# Editing a nanobody against an Acidiphilium TonB family protein

The surface this nanobody covers is largely hydrophobic. It spans several strands, the edge of a helix and a loop rich in proline and phenylalanine, all on a TonB family protein from Acidiphilium sp. PM.

Target sequence: MHVTQTMRMLGVNGTAFIEFTLAPNGKLLSAQVYRSSGNPLIDRAALDAVRHHRFPPFPGTEDKTFAVPIEIRVGE

Starting nanobody: EVQLVESGGGLVQAGESLRLSCAASGSIDGFLALGWYRQPPGKQREGVAAIVLQGFRWYAESVKGRFAISKANAKNTVYLQMNSLRPEDTAVYYCKVQTITGSYWGQGTQVTVSS

Predicted complex (target, then binder):
């Protein structure tokens, strides 16, 4: 999870829903915000969380698409 | 294949606490999302709390500050600590795990909060 210095100073929180697609070898093929937190800094941090996550390979030949909520908490 | 068994539901008074448990058969390591849904009487099933990508905790707005999700890796079990319960929290609570290969649901445990 990557949190910018600005987010820490302002104490921002939020949840973004990230949609992402994996190839069977575990490679991340795409990731995008499908429901914004309302804050682009939170959305970028949530995307970065998915992009930096390591996914295991899985059986089959077809790509798979998933959606997850990611809450970014930087204050309080 | 994963089987999930919930426990810890019951009847409590408003303001009290309960802790739900969900024991998994088989490994849930590497899960994409692991958490709890609930279905209030006459309403659609809704998400309550989850651990996402094995590290991020998510909560529905209606439960933030009152509920806490945790996982005991050595016991292959996820917990939902429910504090300051309200009649609106009355529901069947379901454990769910989403892995890359499938989604698995528990059988549900009833939580009833009386005023």
């Amino acid at each position: 999870m990557h949190v910018t210095q600005t987010m820490r100073m302002l104490g921002v929180n939020g949840t973004a829903f990230i949609e992402f697609t994996l190839a069977p070898n575990g490679k991340l093929l795409s990731a995008q915000v499908y429901r914004s937190s309302g804050n682009p800094l939170i959305d970028r941090a949530a995307l970065d969380a998915v992009r930096h996550h390591r996914f295991p390979p899985f059986p089959g030949t077809e790509d798979k698409t998933f959606a997850v909520p990611i809450e970014i908490r930087v204050g309080e | 294949e994963v089987q999930l068994v919930e426990s810890g539901g019951g009847l409590v008074q408003a303001g009290e606490s309960l802790r739900l448990s969900c024991a998994a058969s088989g490994s849930i390591d590497g899960f994409l999302a692991l958490g709890w849904y609930r279905q209030p009487p006459g309403k659609q099933r809704e998400g309550v709390a989850a651990i996402v990508l094995q590290g991020f905790r998510w909560y529905a707005e209606s439960v933030k500050g009152r509920f806490a999700i945790s996982k005991a890796n050595a016991k292959n079990t996820v917990y939902l600590q429910m504090n300051s319960l309200r009649p609106e929290d009355t529901a069947v609570y379901y454990c769910k795990v989403q892995t890359i290969t499938g989604s698995y649901w528990g059988q549900g445990t009833q939580v009833t909060v009386s005023s």

Residues are numbered sequentially along each chain, not by an antibody scheme. Each variant's structure and change in binding are computed, not measured.

At the start, the binder's CDR1 and CDR3 loops meet target phenylalanines, including F66. CDR2 reaches from target A49 and V50 in the helix to the strand carrying P69, and binder K64 forms a salt bridge with target E71. Each candidate is made from the best design so far, called the parent.

## G55R

What happens when a CDR2 glycine becomes arginine?

Prediction: The calculation strongly favors it, and G55R is carried forward. Neither residue keeps a steady hold on the target, but nearby binder Y59 gains a backbone hydrogen bond to target E71. Replacing flexible glycine may help settle the loop against that strand.

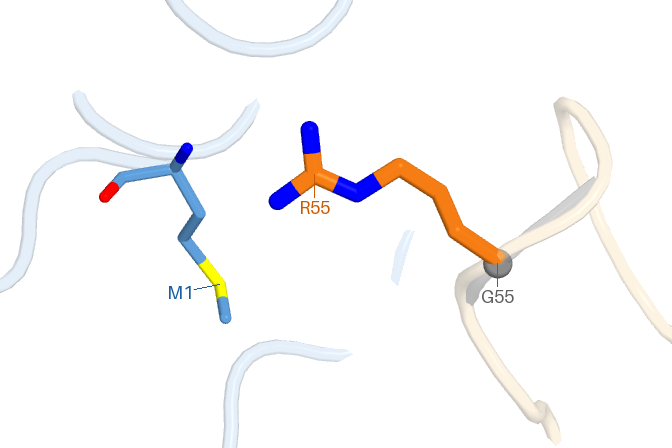
G55R near target M1, with the old side chain in gray, the new one in orange and the target in blue. Here and below, any dashes link polar atoms that lie close in one sampled model; the text goes by what most predictions agree on, which may be fewer bonds.

## G30T

How does threonine fare in place of a CDR1 glycine?

Prediction: Predicted binding is greatly reduced. Binder position 30 has no lasting target contact either way, yet the hydrogen bond from binder Y59 to target E71 disappears. The local contacts do not explain why.

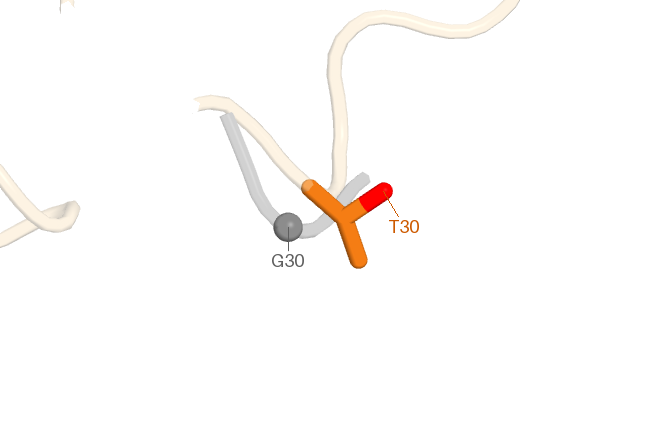
G30T, with no target residue close enough to draw.

## L53Q, R55L and W58R

What if CDR2 trades two hydrophobic residues for polar ones, and its arginine at 55 for leucine?

Prediction: The predicted effect is strongly negative. In the parent, binder L53 rests against target V50 and H53, and binder W58 covers target T15, P69 and E71. The candidate cannot be placed reliably on the target. Lost hydrophobic packing is a plausible cause, though removing binder R55 may also matter.

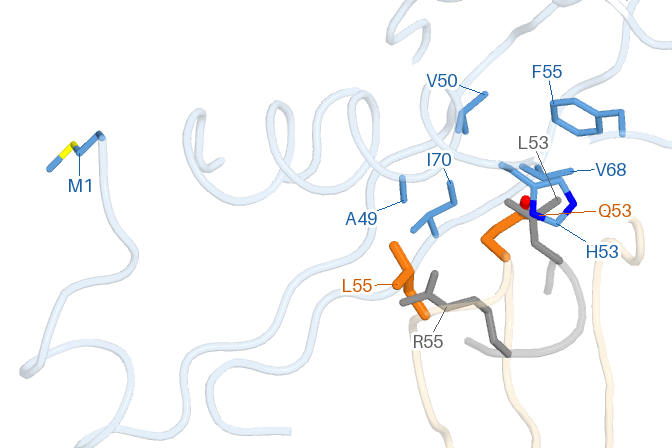
L53Q and R55L, with target residues including V50, H53 and F55.

## L32R, F56T and T101D

What comes of putting a charged or polar residue into each CDR?

Prediction: This combination is predicted to diminish binding sharply. The parent's L32 sits among target F20, F55 and F66, its F56 meets target A49 and I70, and its T101 only grazes the surface. No dependable binding arrangement emerges after the edits. Burying arginine among phenylalanines is probably costly, as is shrinking an aromatic ring to threonine, but neither edit is tested alone.

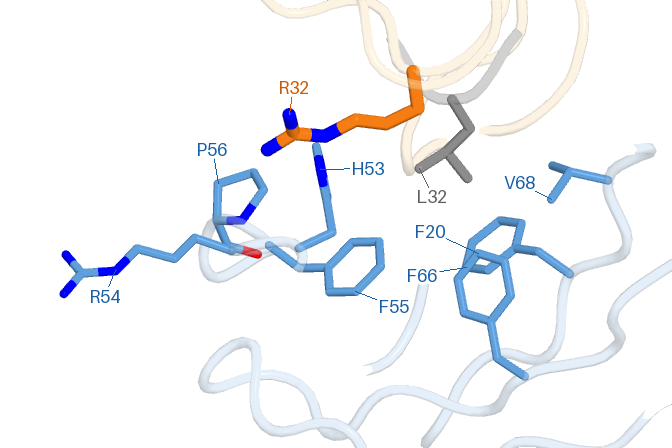
L32R laid onto the parent's pose, near target F20, F55 and F66.

## V52I and L53M

How do two conservative hydrophobic swaps in CDR2 play out?

Prediction: They are heavily disfavored by the calculation. Binder V52 normally lies against target V68 and P69, and binder L53 against target V50 and H53, but the candidate's placement is uncertain. Both side chains remain hydrophobic, which suggests that shape matters here too.

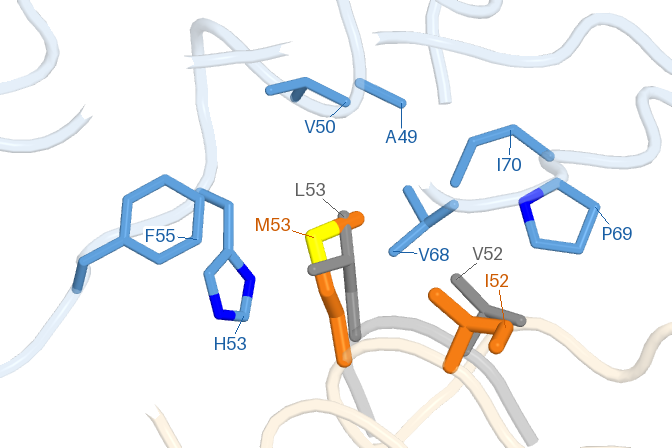
V52I and L53M, with target V50, H53, V68 and P69.

## L32I and I100P

What follows from isoleucine in CDR1 together with proline in CDR3?

Prediction: Predicted binding is improved, and both edits join the parent. Binder I32 keeps leucine's partners, target F20, F55 and F66. Binder P100 retains target F58 and the backbone hydrogen bond to target K64, but gives up target L22, F55, P56 and F66. Meanwhile, binder T101 settles against target P59. Proline may stiffen the loop, or isoleucine may fit the aromatic cluster better.

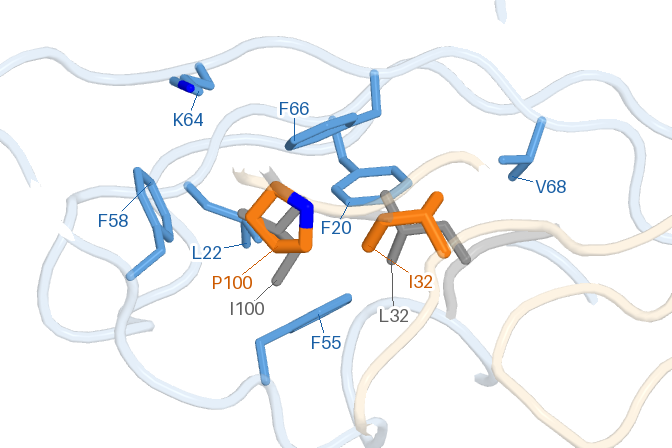
L32I and I100P, with target F20, F55, F58, K64 and F66.

## L53V and Y59A

What does shortening two CDR2 side chains do?

Prediction: Predicted binding drops steeply. Binder V53 keeps target H53 and F55 and adds a backbone hydrogen bond to H53, but no longer reaches target V50. Binder A59 loses tyrosine's light touch on target E71. Farther away, binder P100 gains target F66 while losing its hydrogen bond to target K64, so the smaller residues may shift how the whole nanobody sits.

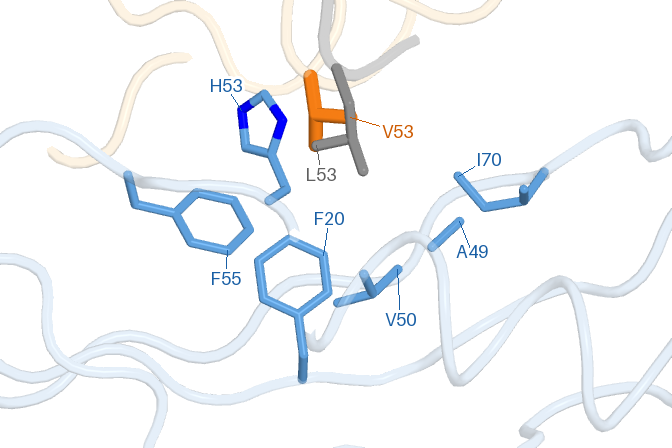
L53V beside target V50, H53 and F55.

## G30T on the current parent

How does this CDR1 edit behave with binder I32 and P100 in place?

Prediction: Predicted binding is essentially unchanged, and the edit is not kept. Glycine and threonine both brush target P56, and binder P100 picks up target F66. The earlier penalty apparently depends on the surrounding design.

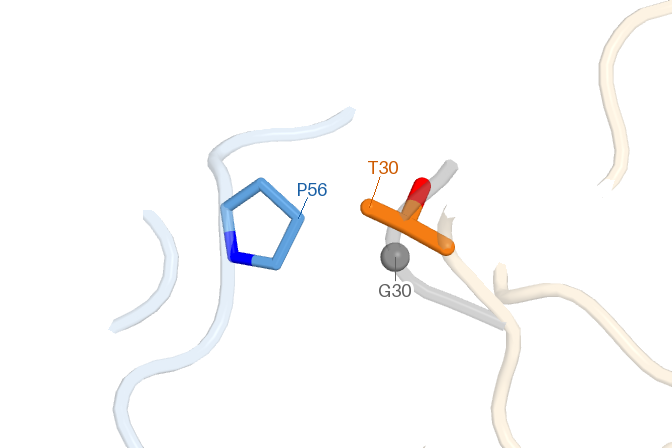
G30T beside target P56.

## Q98E, P100V and T101S

What happens when CDR3 takes on glutamate, valine and serine together?

Prediction: The trio is predicted to boost binding, and this candidate becomes the parent. Binder V100 adds target P56 and F66 while keeping F58 and the backbone hydrogen bond to target K64. Binder E98 lies against target F66 as glutamine does, and binder S101 has a looser contact with target P59. Valine's compact hydrophobic branch plausibly suits this ring-lined patch, though the credit belongs to the set.

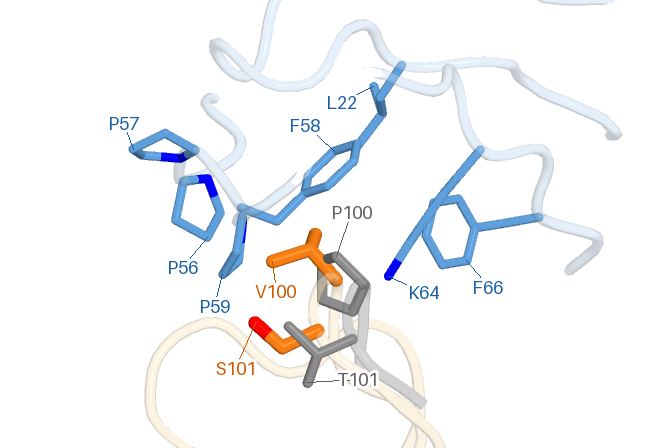
P100V and T101S, with target P56, F58, P59 and F66.

## V100W

How does a large aromatic side chain fare at this CDR3 position?

Prediction: The calculation strongly disfavors it. Binder W100 holds target F58 and the hydrogen bond to target K64 but loses target P56 and F66. Binder I32 also separates from target F20. Tryptophan seems too bulky to settle in without disturbing its neighbors.

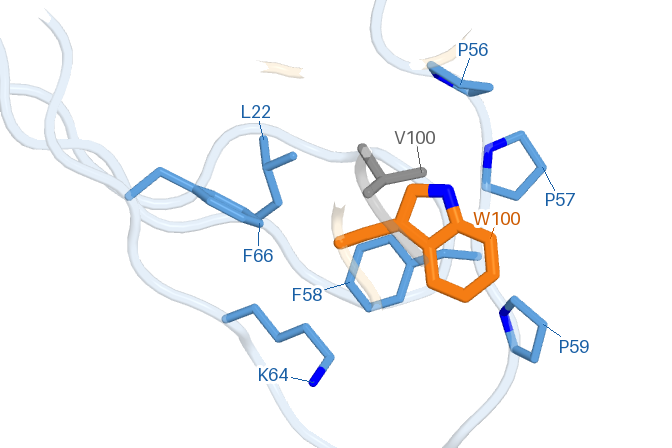
V100W, with target P56, F58, K64 and F66.

## I32L and Q54R

What if leucine returns to CDR1 while CDR2 gains an arginine?

Prediction: The predicted effect is negative. Binder L32 meets the same target phenylalanines, while binder R54 loses glutamine's faint contact with target H53. Binder L53 also parts from target F55, and binder E98 from target F66. Either edit could be behind the looser fit.

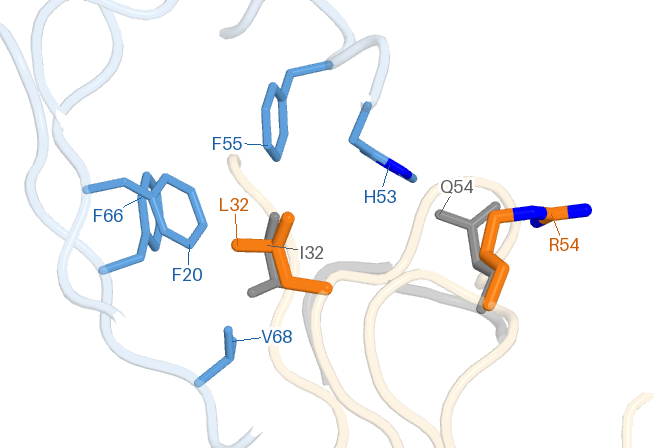
I32L and Q54R, with target F20, H53, F55 and F66.

## R57K and T99R

What is the effect of lysine in CDR2 paired with arginine in CDR3?

Prediction: Predicted binding stays about level, so the parent stands. Before and after, binder position 57 only skims target E71, and binder position 99 only skims target F66. Such marginal positions probably leave room for different side chains.

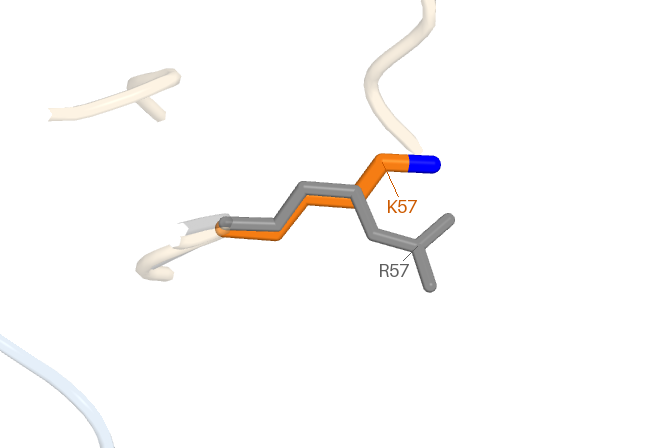
R57K, with no target residue near enough to show.

## R55V, V100P and S101T

How does valine in CDR2 combine with a return to proline and threonine in CDR3?

Prediction: Binding is predicted to be much weaker. Binder P100 loses target P56, while binder T101 regains firmer contact with target P59. Binder position 55 has no stable target partner in either form, so any cost of removing arginine is likely indirect.

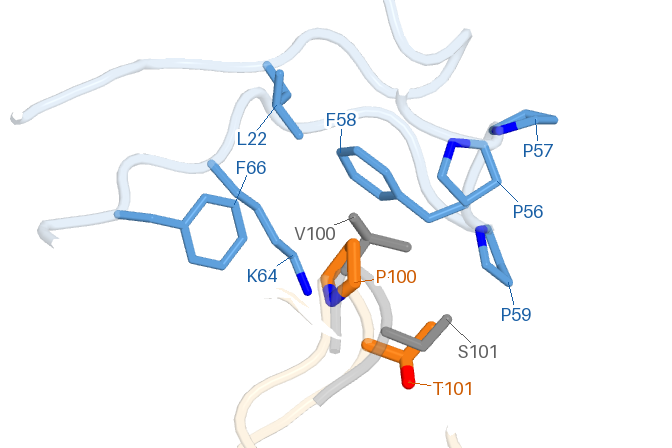
V100P and S101T, with target P56, F58 and P59.

## L53I and V100I

What does isoleucine do at these CDR2 and CDR3 positions?

Prediction: The pair has a large negative predicted effect. Binder I53 keeps target H53 but exchanges target V50 and F55 for A49. Binder I100 gains target F55 and loses F66. Branching closer to the backbone may suit binder position 53 poorly, since valine there also loses target V50, but neither edit is tried alone.

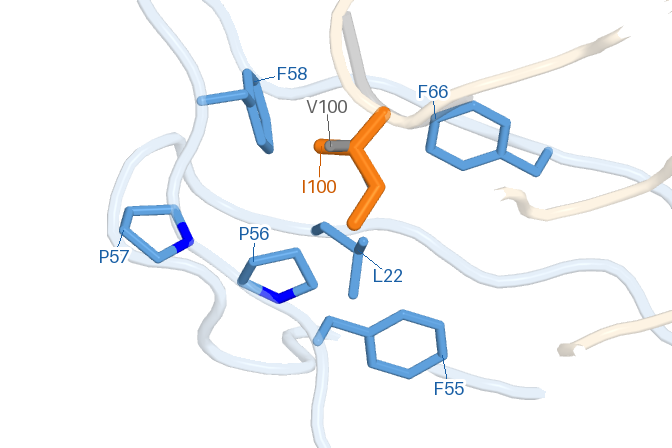
V100I, with target F55, P56, F58 and F66.

## V52D

What if a CDR2 valine becomes negatively charged aspartate?

Prediction: This edit is predicted to diminish binding severely. Valine sits against target V68 and P69, whereas the aspartate candidate finds no convincing bound position. Those nonpolar side chains probably cannot repay the cost of stripping water from a charge.

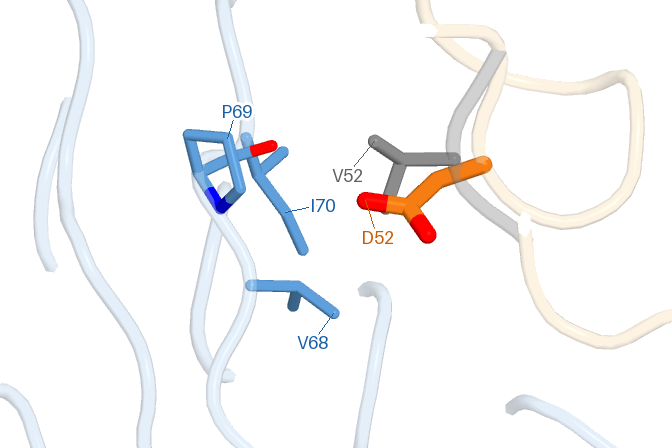
V52D laid onto the parent's pose, beside target V68, P69 and I70.

## R55G, E98Q and V100I

What happens when these CDR2 and CDR3 positions revert to their starting residues?

Prediction: Predicted binding is greatly reduced. Binder I100 adds target L22 and F55 to valine's contacts, binder Q98 still meets target F66, and binder G55, like arginine, has no steady partner. The contacts do not explain the drop, although it agrees with the large predicted gain from G55R alone.

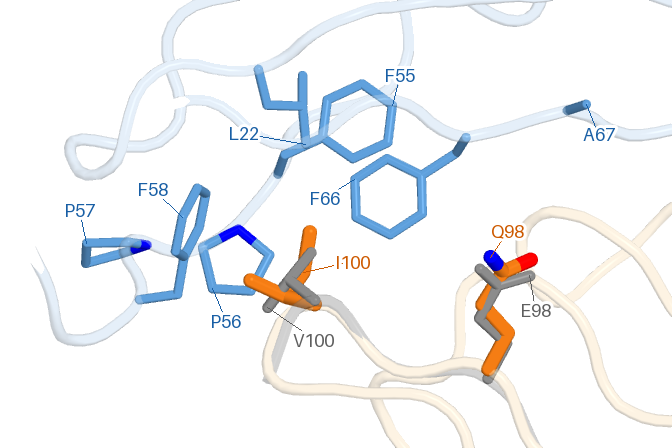
V100I and E98Q, with target L22, F55, F58 and F66.

## The resulting design

The best design is the candidate made by Q98E, P100V and T101S. Relative to the start it carries L32I, G55R, Q98E, I100V and T101S. Its predicted binding is greatly improved, and its interface is modelled with confidence.

Final sequence: EVQLVESGGGLVQAGESLRLSCAASGSIDGFIALGWYRQPPGKQREGVAAIVLQRFRWYAESVKGRFAISKANAKNTVYLQMNSLRPEDTAVYYCKVETVSGSYWGQGTQVTVSS

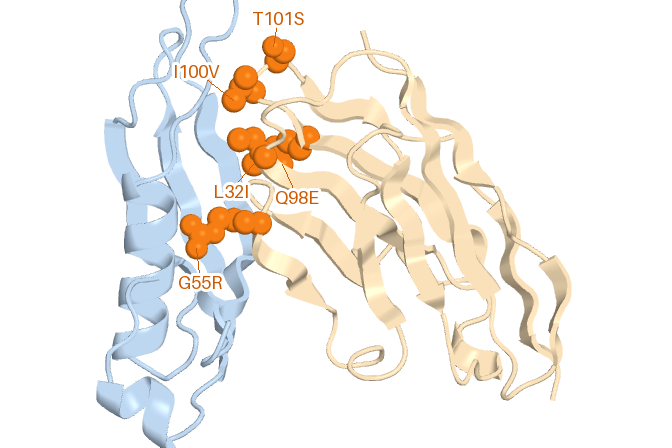
The final complex, with the target in pale blue, the binder in pale orange and side chains that differ from the start as orange spheres.

## What this target wants from a binder

The predictions favor closely fitted hydrophobic side chains. Binder I32 sits among target F20, F55 and F66, and a compact V100 meets target P56, F58 and F66, with binder E98 also against F66. In CDR2, the favored set is V52 on target V68 and P69, L53 on target V50, H53 and F55, and the aromatic binder residues F56 and W58 near target I70 and P69.

Polar links complete the modelled interface: backbone hydrogen bonds from binder V100 to target K64 and from binder Y59 to target E71, plus the salt bridge from binder K64 to target E71. Arginine is favored over glycine at binder position 55, even without a steady contact.

The calculation disfavors aspartate at binder position 52, tryptophan at 100, and the combinations that put polar or charged residues at 32, 53, 56 or 58. Every candidate that replaces binder L53 also fares poorly, though always alongside other edits. Overall, the predictions appear to reward side chains of the right size and shape more than a wider spread of contacts.